# Tuning a nanobody against a PepSY domain protein

A leucine followed by two arginines marks the site, on a strand near the end of the target, a PepSY domain-containing protein from a mine drainage metagenome. All structures and outcomes here were computed, with nothing measured by experiment.

Target: MRIRHIVIAISLVTLSTPLLARTFNCTNLDKAHWLPAGEMQNKLVQQGYQVISLNPDNTCYKAVLKTRNGQKFEGIYDPVEGHPLRRQSM

Starting nanobody: QVQLVESGGGLVQPGGSLRLSCAASGSTFRIVRMGWYRQAPGKQRELVAHIYSSGTTVYADSVKGRFTISRDNAKNTVYLQMNSLKPEDTAVYYCNELGVFETPSGSGDLEAEDSWGQGTQVTVSS

Computed backbone of the complex, before any changes:
Amino acid sequence: MRIRHIVIAISLVTLSTPLLARTFNCTNLDKAHWLPAGEMQNKLVQQGYQVISLNPDNTCYKAVLKTRNGQKFEGIYDPVEGHPLRRQSM
Amino acid sequence: QVQLVESGGGLVQPGGSLRLSCAASGSTFRIVRMGWYRQAPGKQRELVAHIYSSGTTVYADSVKGRFTISRDNAKNTVYLQMNSLKPEDTAVYYCNELGVFETPSGSGDLEAEDSWGQGTQVTVSS
Repeated sequence: MRIRHIVIAISLVTLSTPLLARTFNCTNLDKAHWLPAGEMQNKLVQQGYQVISLNPDNTCYKAVLKTRNGQKFEGIYDPVEGHPLRRQSM
Repeated sequence: QVQLVESGGGLVQPGGSLRLSCAASGSTFRIVRMGWYRQAPGKQRELVAHIYSSGTTVYADSVKGRFTISRDNAKNTVYLQMNSLKPEDTAVYYCNELGVFETPSGSGDLEAEDSWGQGTQVTVSS
């Protein structure tokens, strides 16, 4: 498991898995319960991002975002309420 | 950090009821979703139910109509009312809290991790 530094830490005993691509799972709700893409985009814009792209990815929203300083990120978001789960520099 | 403590498991006859509780403590101001998973011997952990802070609920098909998830926001506690229990419901039940990170004010990569309880055994047997 790739562990990133987050203050929110848990004791999770997981079986060792291959270092193959890992799919992130956000929700079991069908897309009828997701924030509409336009609303999700507006939420991100209100947080100060330029939204380069926003697409469903498995059970999540995956966004490519740009900050005012020009830094680009890939973000994984809970699609039901738009909570940020992962951010990676690009 | 959120700590989760489950309670309410036990032995019950088929058709019986149990109520599970999960109390959250620690840094609880950012709890947005809690829920229950279960794992029977030799099986993968599976979703039972989620509840969002908004009140939105999710249920696995196998428990719809028999189980009800609820929350007490003042106590940071979620409950699972389990009715019409079947032997197939026998499992260790785990409380879960969705990991989220704060609005990012810094730079760098971030990944939130869920919080998990230690589990509580539910056994449905005649």

Numbering is sequential along each chain, with no antibody scheme. The starting design was the first running best. Its CDR3 ran along target Leu85 to Ser89, while CDR2 met the target loop carrying Asp78, Val80 and Glu81.

## CDR3 and the target strand

S115G removed a CDR3 serine that had no lasting contact with the target. The swap was predicted to be harmful, and the variant could not be placed reliably. Contacts did not explain this, though glycine may have loosened the loop's base.

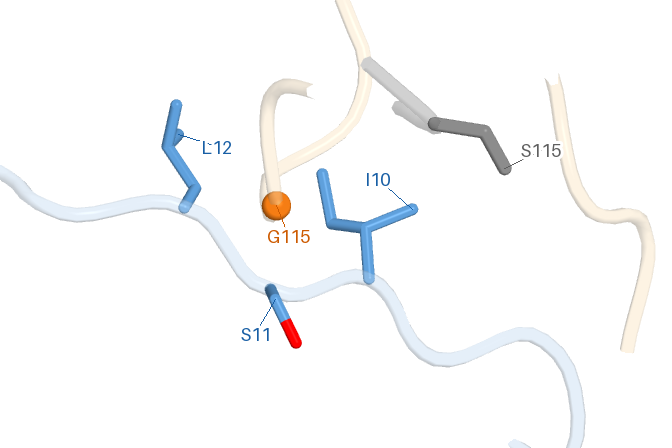
S115G overlaid on the earlier pose near target Ile10, Ser11 and Leu12, with the old side chain gray, the new one orange and target residues blue. Each close-up shows one of several predicted models, with close polar atoms joined by dashes; some don't hold up in repeat predictions, and the text doesn't count them.

D109N neutralized a CDR3 aspartate that lay against target Gln88 and hydrogen-bonded to Ser89. This was predicted to be harmless, but was not kept. Asparagine retained the Gln88 contact and the bond to the Ser89 backbone, losing the one to its side chain, so the charge seemed dispensable.

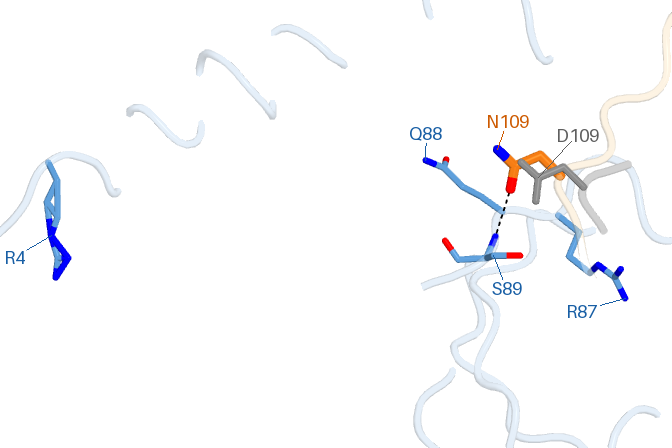
D109N with target Arg87, Gln88 and Ser89.

## CDR2 and CDR3

Y52D, S53N, S107Q and L110A came together. In CDR2, Tyr52 had bonded to target Asp78 and covered Val80 and Glu81, which Ser53 grazed. In CDR3, Ser107 had brushed target Arg87, while Leu110 rested on it and paired with its backbone. The set was predicted to be harmful, leaving no dependable pose. An aspartate facing acidic residues was a plausible cause, but was not tested alone.

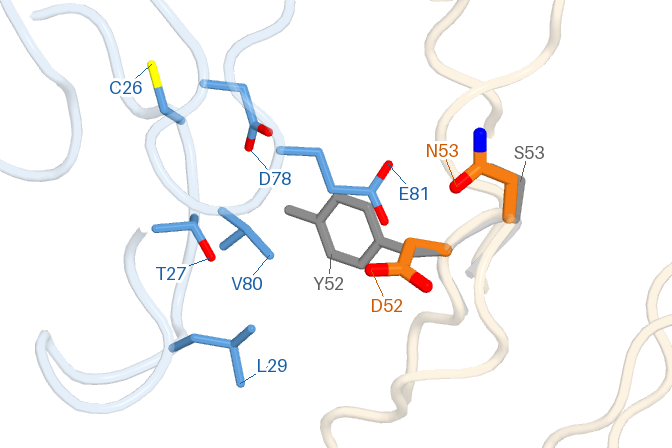
Y52D and S53N overlaid on the earlier pose by target Asp78, Val80 and Glu81.

P104Y replaced a CDR3 proline that only skimmed target Tyr49 and Arg87. It was predicted to be harmful, and the pose became uncertain. Proline restricts the backbone, so it may have been shaping the loop.

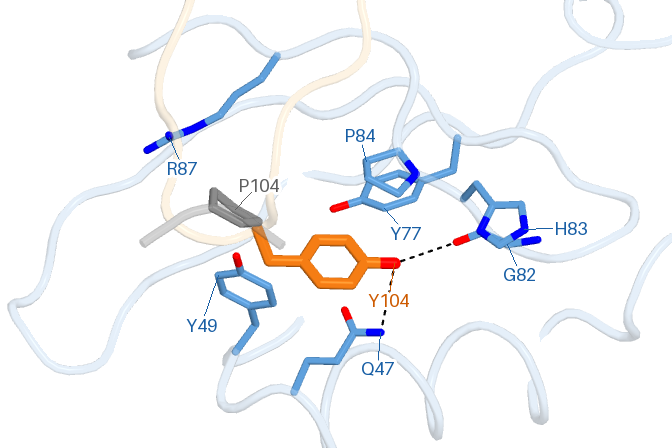
P104Y with target Tyr49, Pro84 and Arg87.

T56I changed a CDR2 threonine in light contact with target Leu29. The prediction was harmless, and the running best stood. Isoleucine grazed target Leu29 and Val80, probably burying little surface, and new bonds from binder Ser53 and Ser54 to target Glu81 brought no net gain.

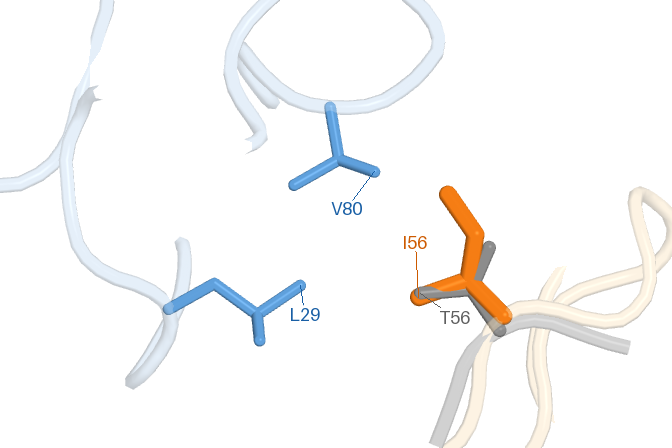
T56I with target Leu29 and Val80.

## Along the target strand

E111D shortened a CDR3 glutamate that leaned on target Phe24 and formed a salt bridge with Arg86. It came out harmless in the prediction and was not adopted. With no trustworthy pose, it was unclear whether the bridge survived.

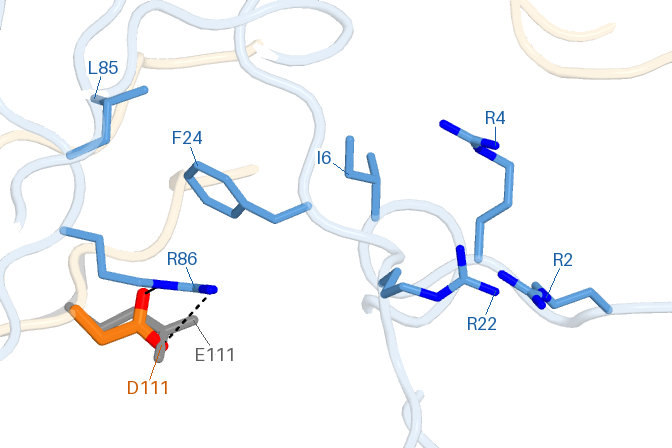
E111D with target Phe24 and Arg86.

A112E put a charge on the CDR3 alanine whose backbone bonded to that of target Leu85. The swap was predicted to be harmful, and no convincing pose emerged. A carboxylate probably suited the nonpolar surroundings of target Phe24 and Leu85 poorly.

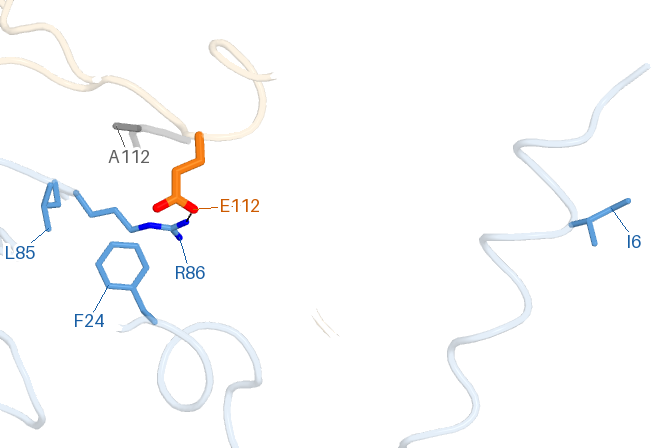
A112E with target Phe24, Leu85 and Arg86.

The CDR3 swaps L98V, D109Y, L110Y and E113K formed one variant. Leu98 had sat against target Leu85, Asp109 and Leu110 had held target Arg87 to Ser89, and Glu113 had no steady partner. Together they were predicted to be harmless, though none was kept. The pose shifted: Val98 and Tyr109 made only glancing contact, Tyr110 and Lys113 made nothing lasting, and binder Gly108 lost its bond to target Arg87. The contacts did not explain why these losses were tolerated.

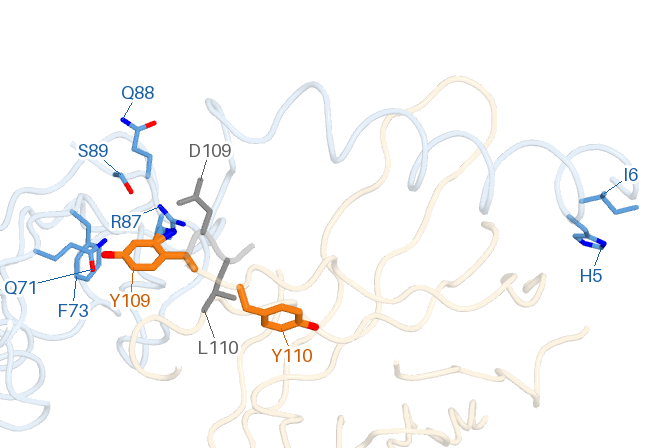
D109Y and L110Y with target Arg87, Gln88 and Ser89.

G108D, D109Y, E111A and A112G altered CDR3 residues that bonded to target Arg87, Ser89, Arg86 and Leu85, respectively. This combination was predicted to be harmful and gave no reliable pose. Losing the salt bridge while changing backbone flexibility may have upset the pairing, but no single swap could be blamed.

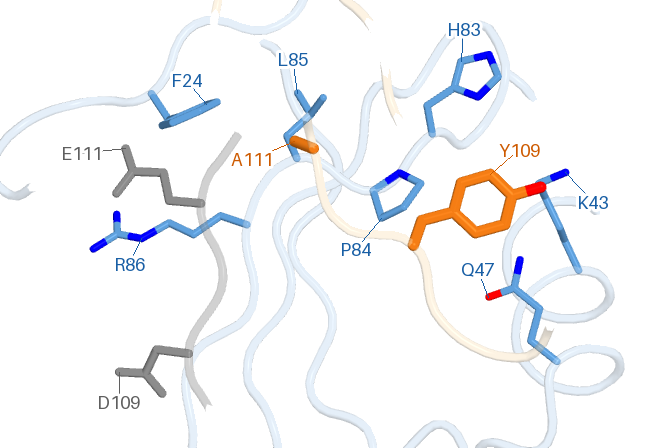
D109Y and E111A overlaid on the earlier pose near target Phe24, Leu85 and Arg86.

L110I exchanged the leucine resting on target Arg87 for its isomer. Predicted to be helpful, it became the running best. Ile110 kept the backbone bond and spread across target Pro84 to Arg87. The pose shifted, bringing binder Val32 onto target Leu85, Tyr37 to Asn28 and Leu47 onto Leu29, while binder Val100 left target His83 and Phe101 left Pro84. Isoleucine's beta branch favors extended backbones, which may have suited this strand pairing.

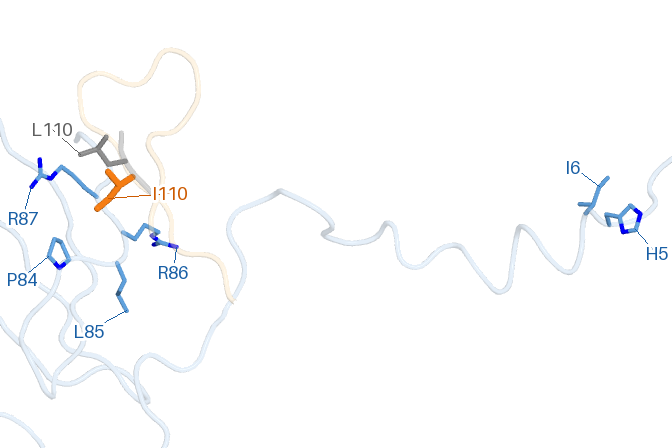
L110I with target Pro84, Leu85, Arg86 and Arg87.

A112F enlarged the alanine, which now touched target Phe24 as well as Leu85. The result was predicted to be harmful. Phenylalanine reached no new partners, and binder Ile110 lost contact with target Pro84 and Leu85, suggesting that the ring crowded its neighbor.

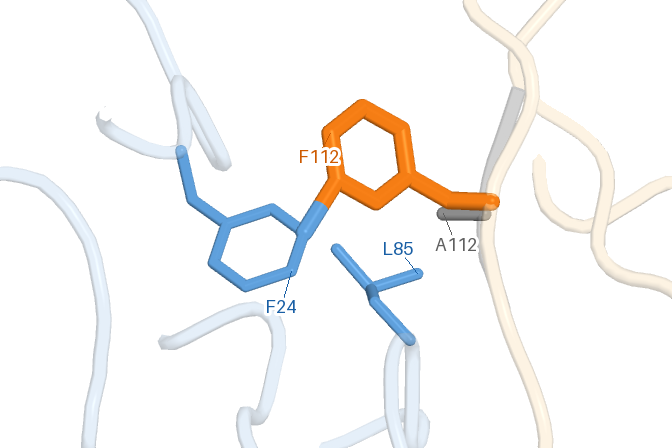
A112F with target Phe24 and Leu85.

## The target loops and the Phe24 patch

Y52R, L98P, S107Y and D109G were combined. Tyr52 had held the target's Asp78 loop, Leu98 had touched target Leu85, Ser107 had grazed Ser89, and Asp109 had engaged Arg87 to Ser89. The variant was predicted to be very harmful and had no credible pose. Losing the ring or putting proline at the base of CDR3 could each have contributed.

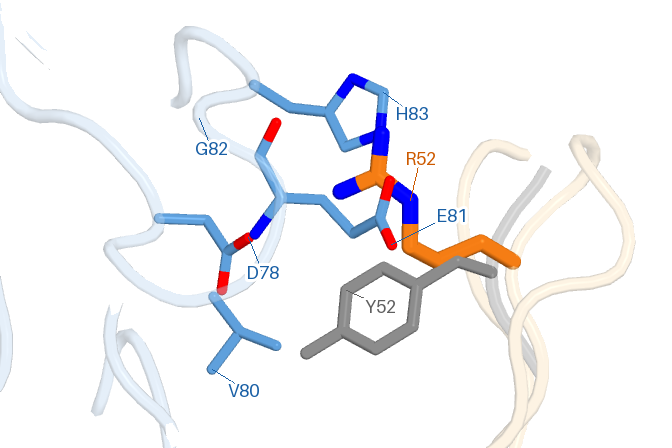
Y52R overlaid on the earlier pose by target Asp78, Val80, Glu81 and His83.

R33Y, T57I, V58I and D114S spanned the CDRs. Arg33 in CDR1 had bonded to the backbone of target Cys26, and Val58 in CDR2 had touched target Leu29; Thr57 and Asp114 had no stable contacts. The group was predicted to be helpful, and all four entered the running best. Tyr33 and Ile58 kept the same partners, Ile57 remained free, Ser114 brushed target Phe24, and binder Thr56 slipped off target Glu81. These small changes neither explained the gain nor singled out a swap.

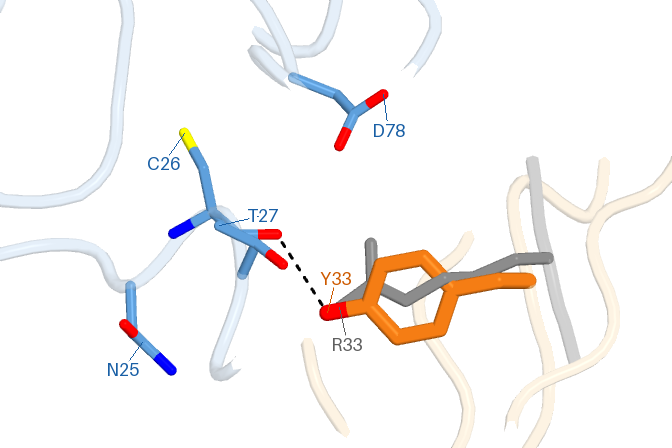
R33Y with target Asn25, Cys26, Thr27 and Asp78.

A112F was tried on this background, where the alanine still touched target Phe24 and Leu85. It was predicted to be very helpful and was carried forward. The ring now reached target Phe24, Ile76, Leu85 and Arg86, though the backbone bond to Leu85 was gone. Binder Tyr52, Thr56 and Leu98 also settled against target Asp78, Glu81 and Cys26, respectively. The preceding swaps had perhaps let the ring fit deeper into this nonpolar patch, but which of them mattered was unresolved.

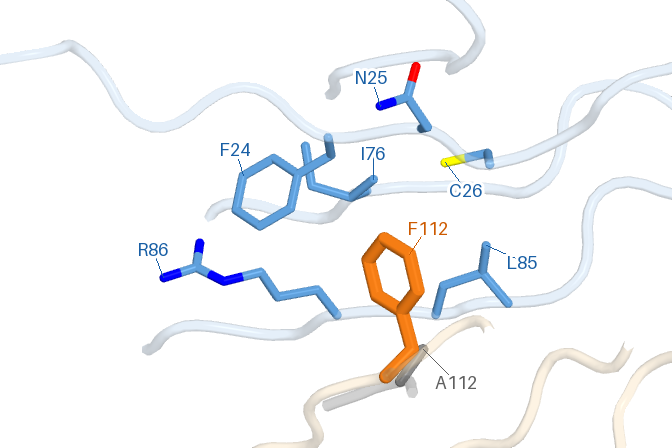
A112F with target Phe24, Ile76, Leu85 and Arg86.

V32L lengthened a CDR1 valine lying against target His83 and Leu85. That was predicted to be harmful. Leucine kept only His83, and binder Thr56, Val100 and Asp109 lost packing against target Glu81, Leu85 and Gln88, respectively. The longer side chain may have nudged the surfaces apart.

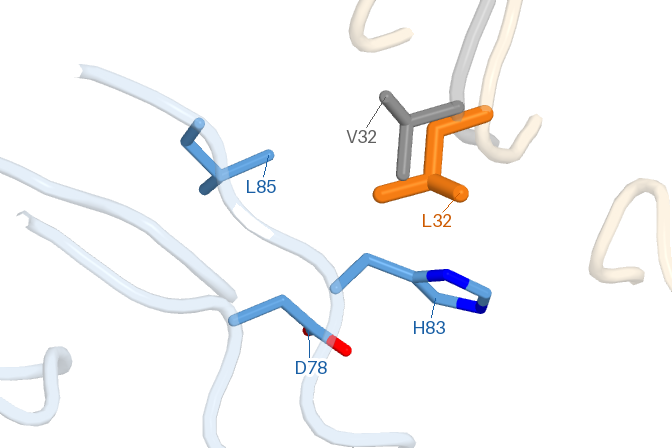
V32L with target Asp78, His83 and Leu85.

H50N, T56S, I58P and F112P went in together. In CDR2, His50 and Ile58 had touched target Leu29, and Thr56 had bonded to target Glu81; Phe112 had filled the Phe24 patch. The prediction was strongly harmful, without a dependable pose. Smaller side chains and prolines probably disturbed both regions, in unknown shares.

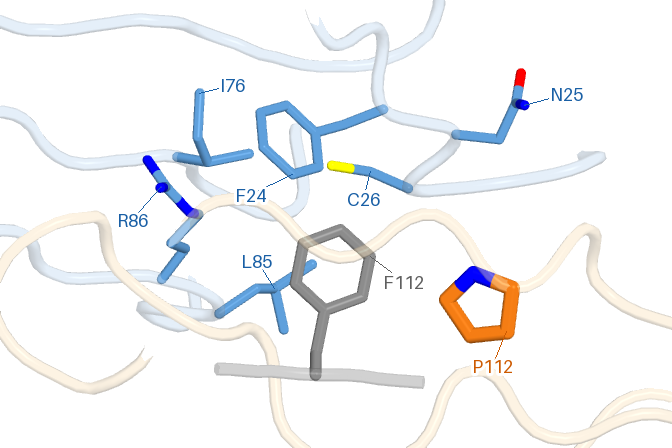
F112P overlaid on the earlier pose by target Phe24, Ile76 and Leu85.

F112L replaced only the ring that met target Phe24, Ile76, Leu85 and Arg86. It was predicted to be very harmful, and the complex could no longer be modelled with confidence. Hydrophobicity alone seemed insufficient: leucine probably lacked the ring's reach and flat face.

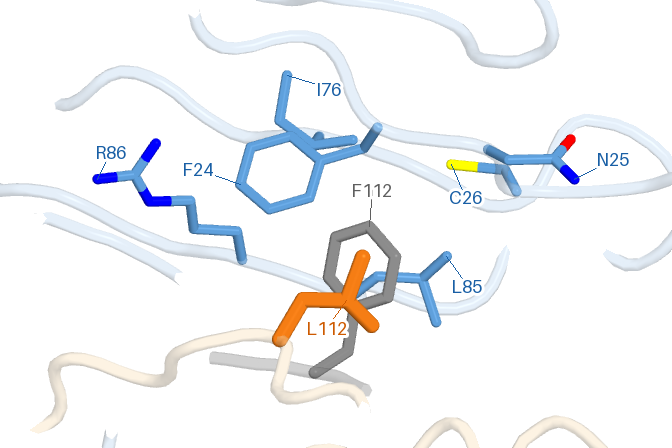
F112L with target Phe24, Ile76 and Leu85.

## What the target wants

The best design overall carried R33Y, T57I, V58I, L110I, A112F and D114S. It had a confidently modelled interface and was predicted to be far better than the start.

Final nanobody: QVQLVESGGGLVQPGGSLRLSCAASGSTFRIVYMGWYRQAPGKQRELVAHIYSSGTIIYADSVKGRFTISRDNAKNTVYLQMNSLKPEDTAVYYCNELGVFETPSGSGDIEFESSWGQGTQVTVSS

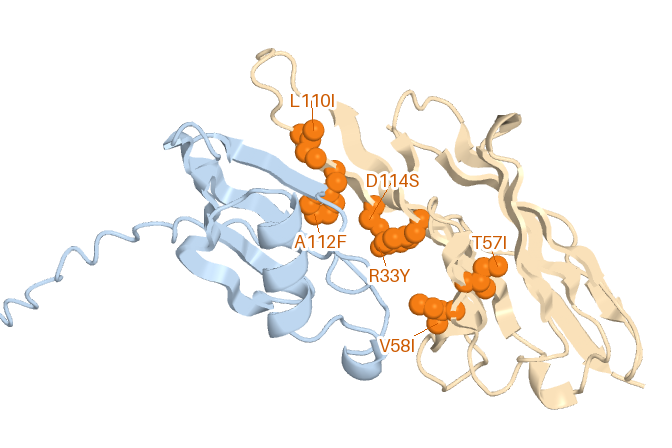
The final complex, with the target pale blue, the binder pale orange and side chains differing from the start as orange spheres.

The predictions favored isoleucine at binder position 110 along target Pro84 to Arg87, and phenylalanine at 112 against target Phe24, Ile76 and Leu85. The ring paid off only once positions 33, 57, 58 and 114 had changed, so a rejected swap can merit retesting after its surroundings change. Compact valine was preferred to leucine at 32.

The best model also placed binder Tyr52 over the target's Asp78 loop, Ser54 and Thr56 at target Glu81, Tyr33 at the Cys26 backbone, and Leu47, His50 and Ile58 around target Leu29, although their individual worth was not established. Binder Glu111 paired with target Arg86, while position 109 tolerated neutral asparagine.

The predictions argued against glutamate or leucine at 112, glycine at 115 and tyrosine at 104. Replacing Tyr52 with a charged residue or introducing prolines also fared poorly, but only in combined swaps.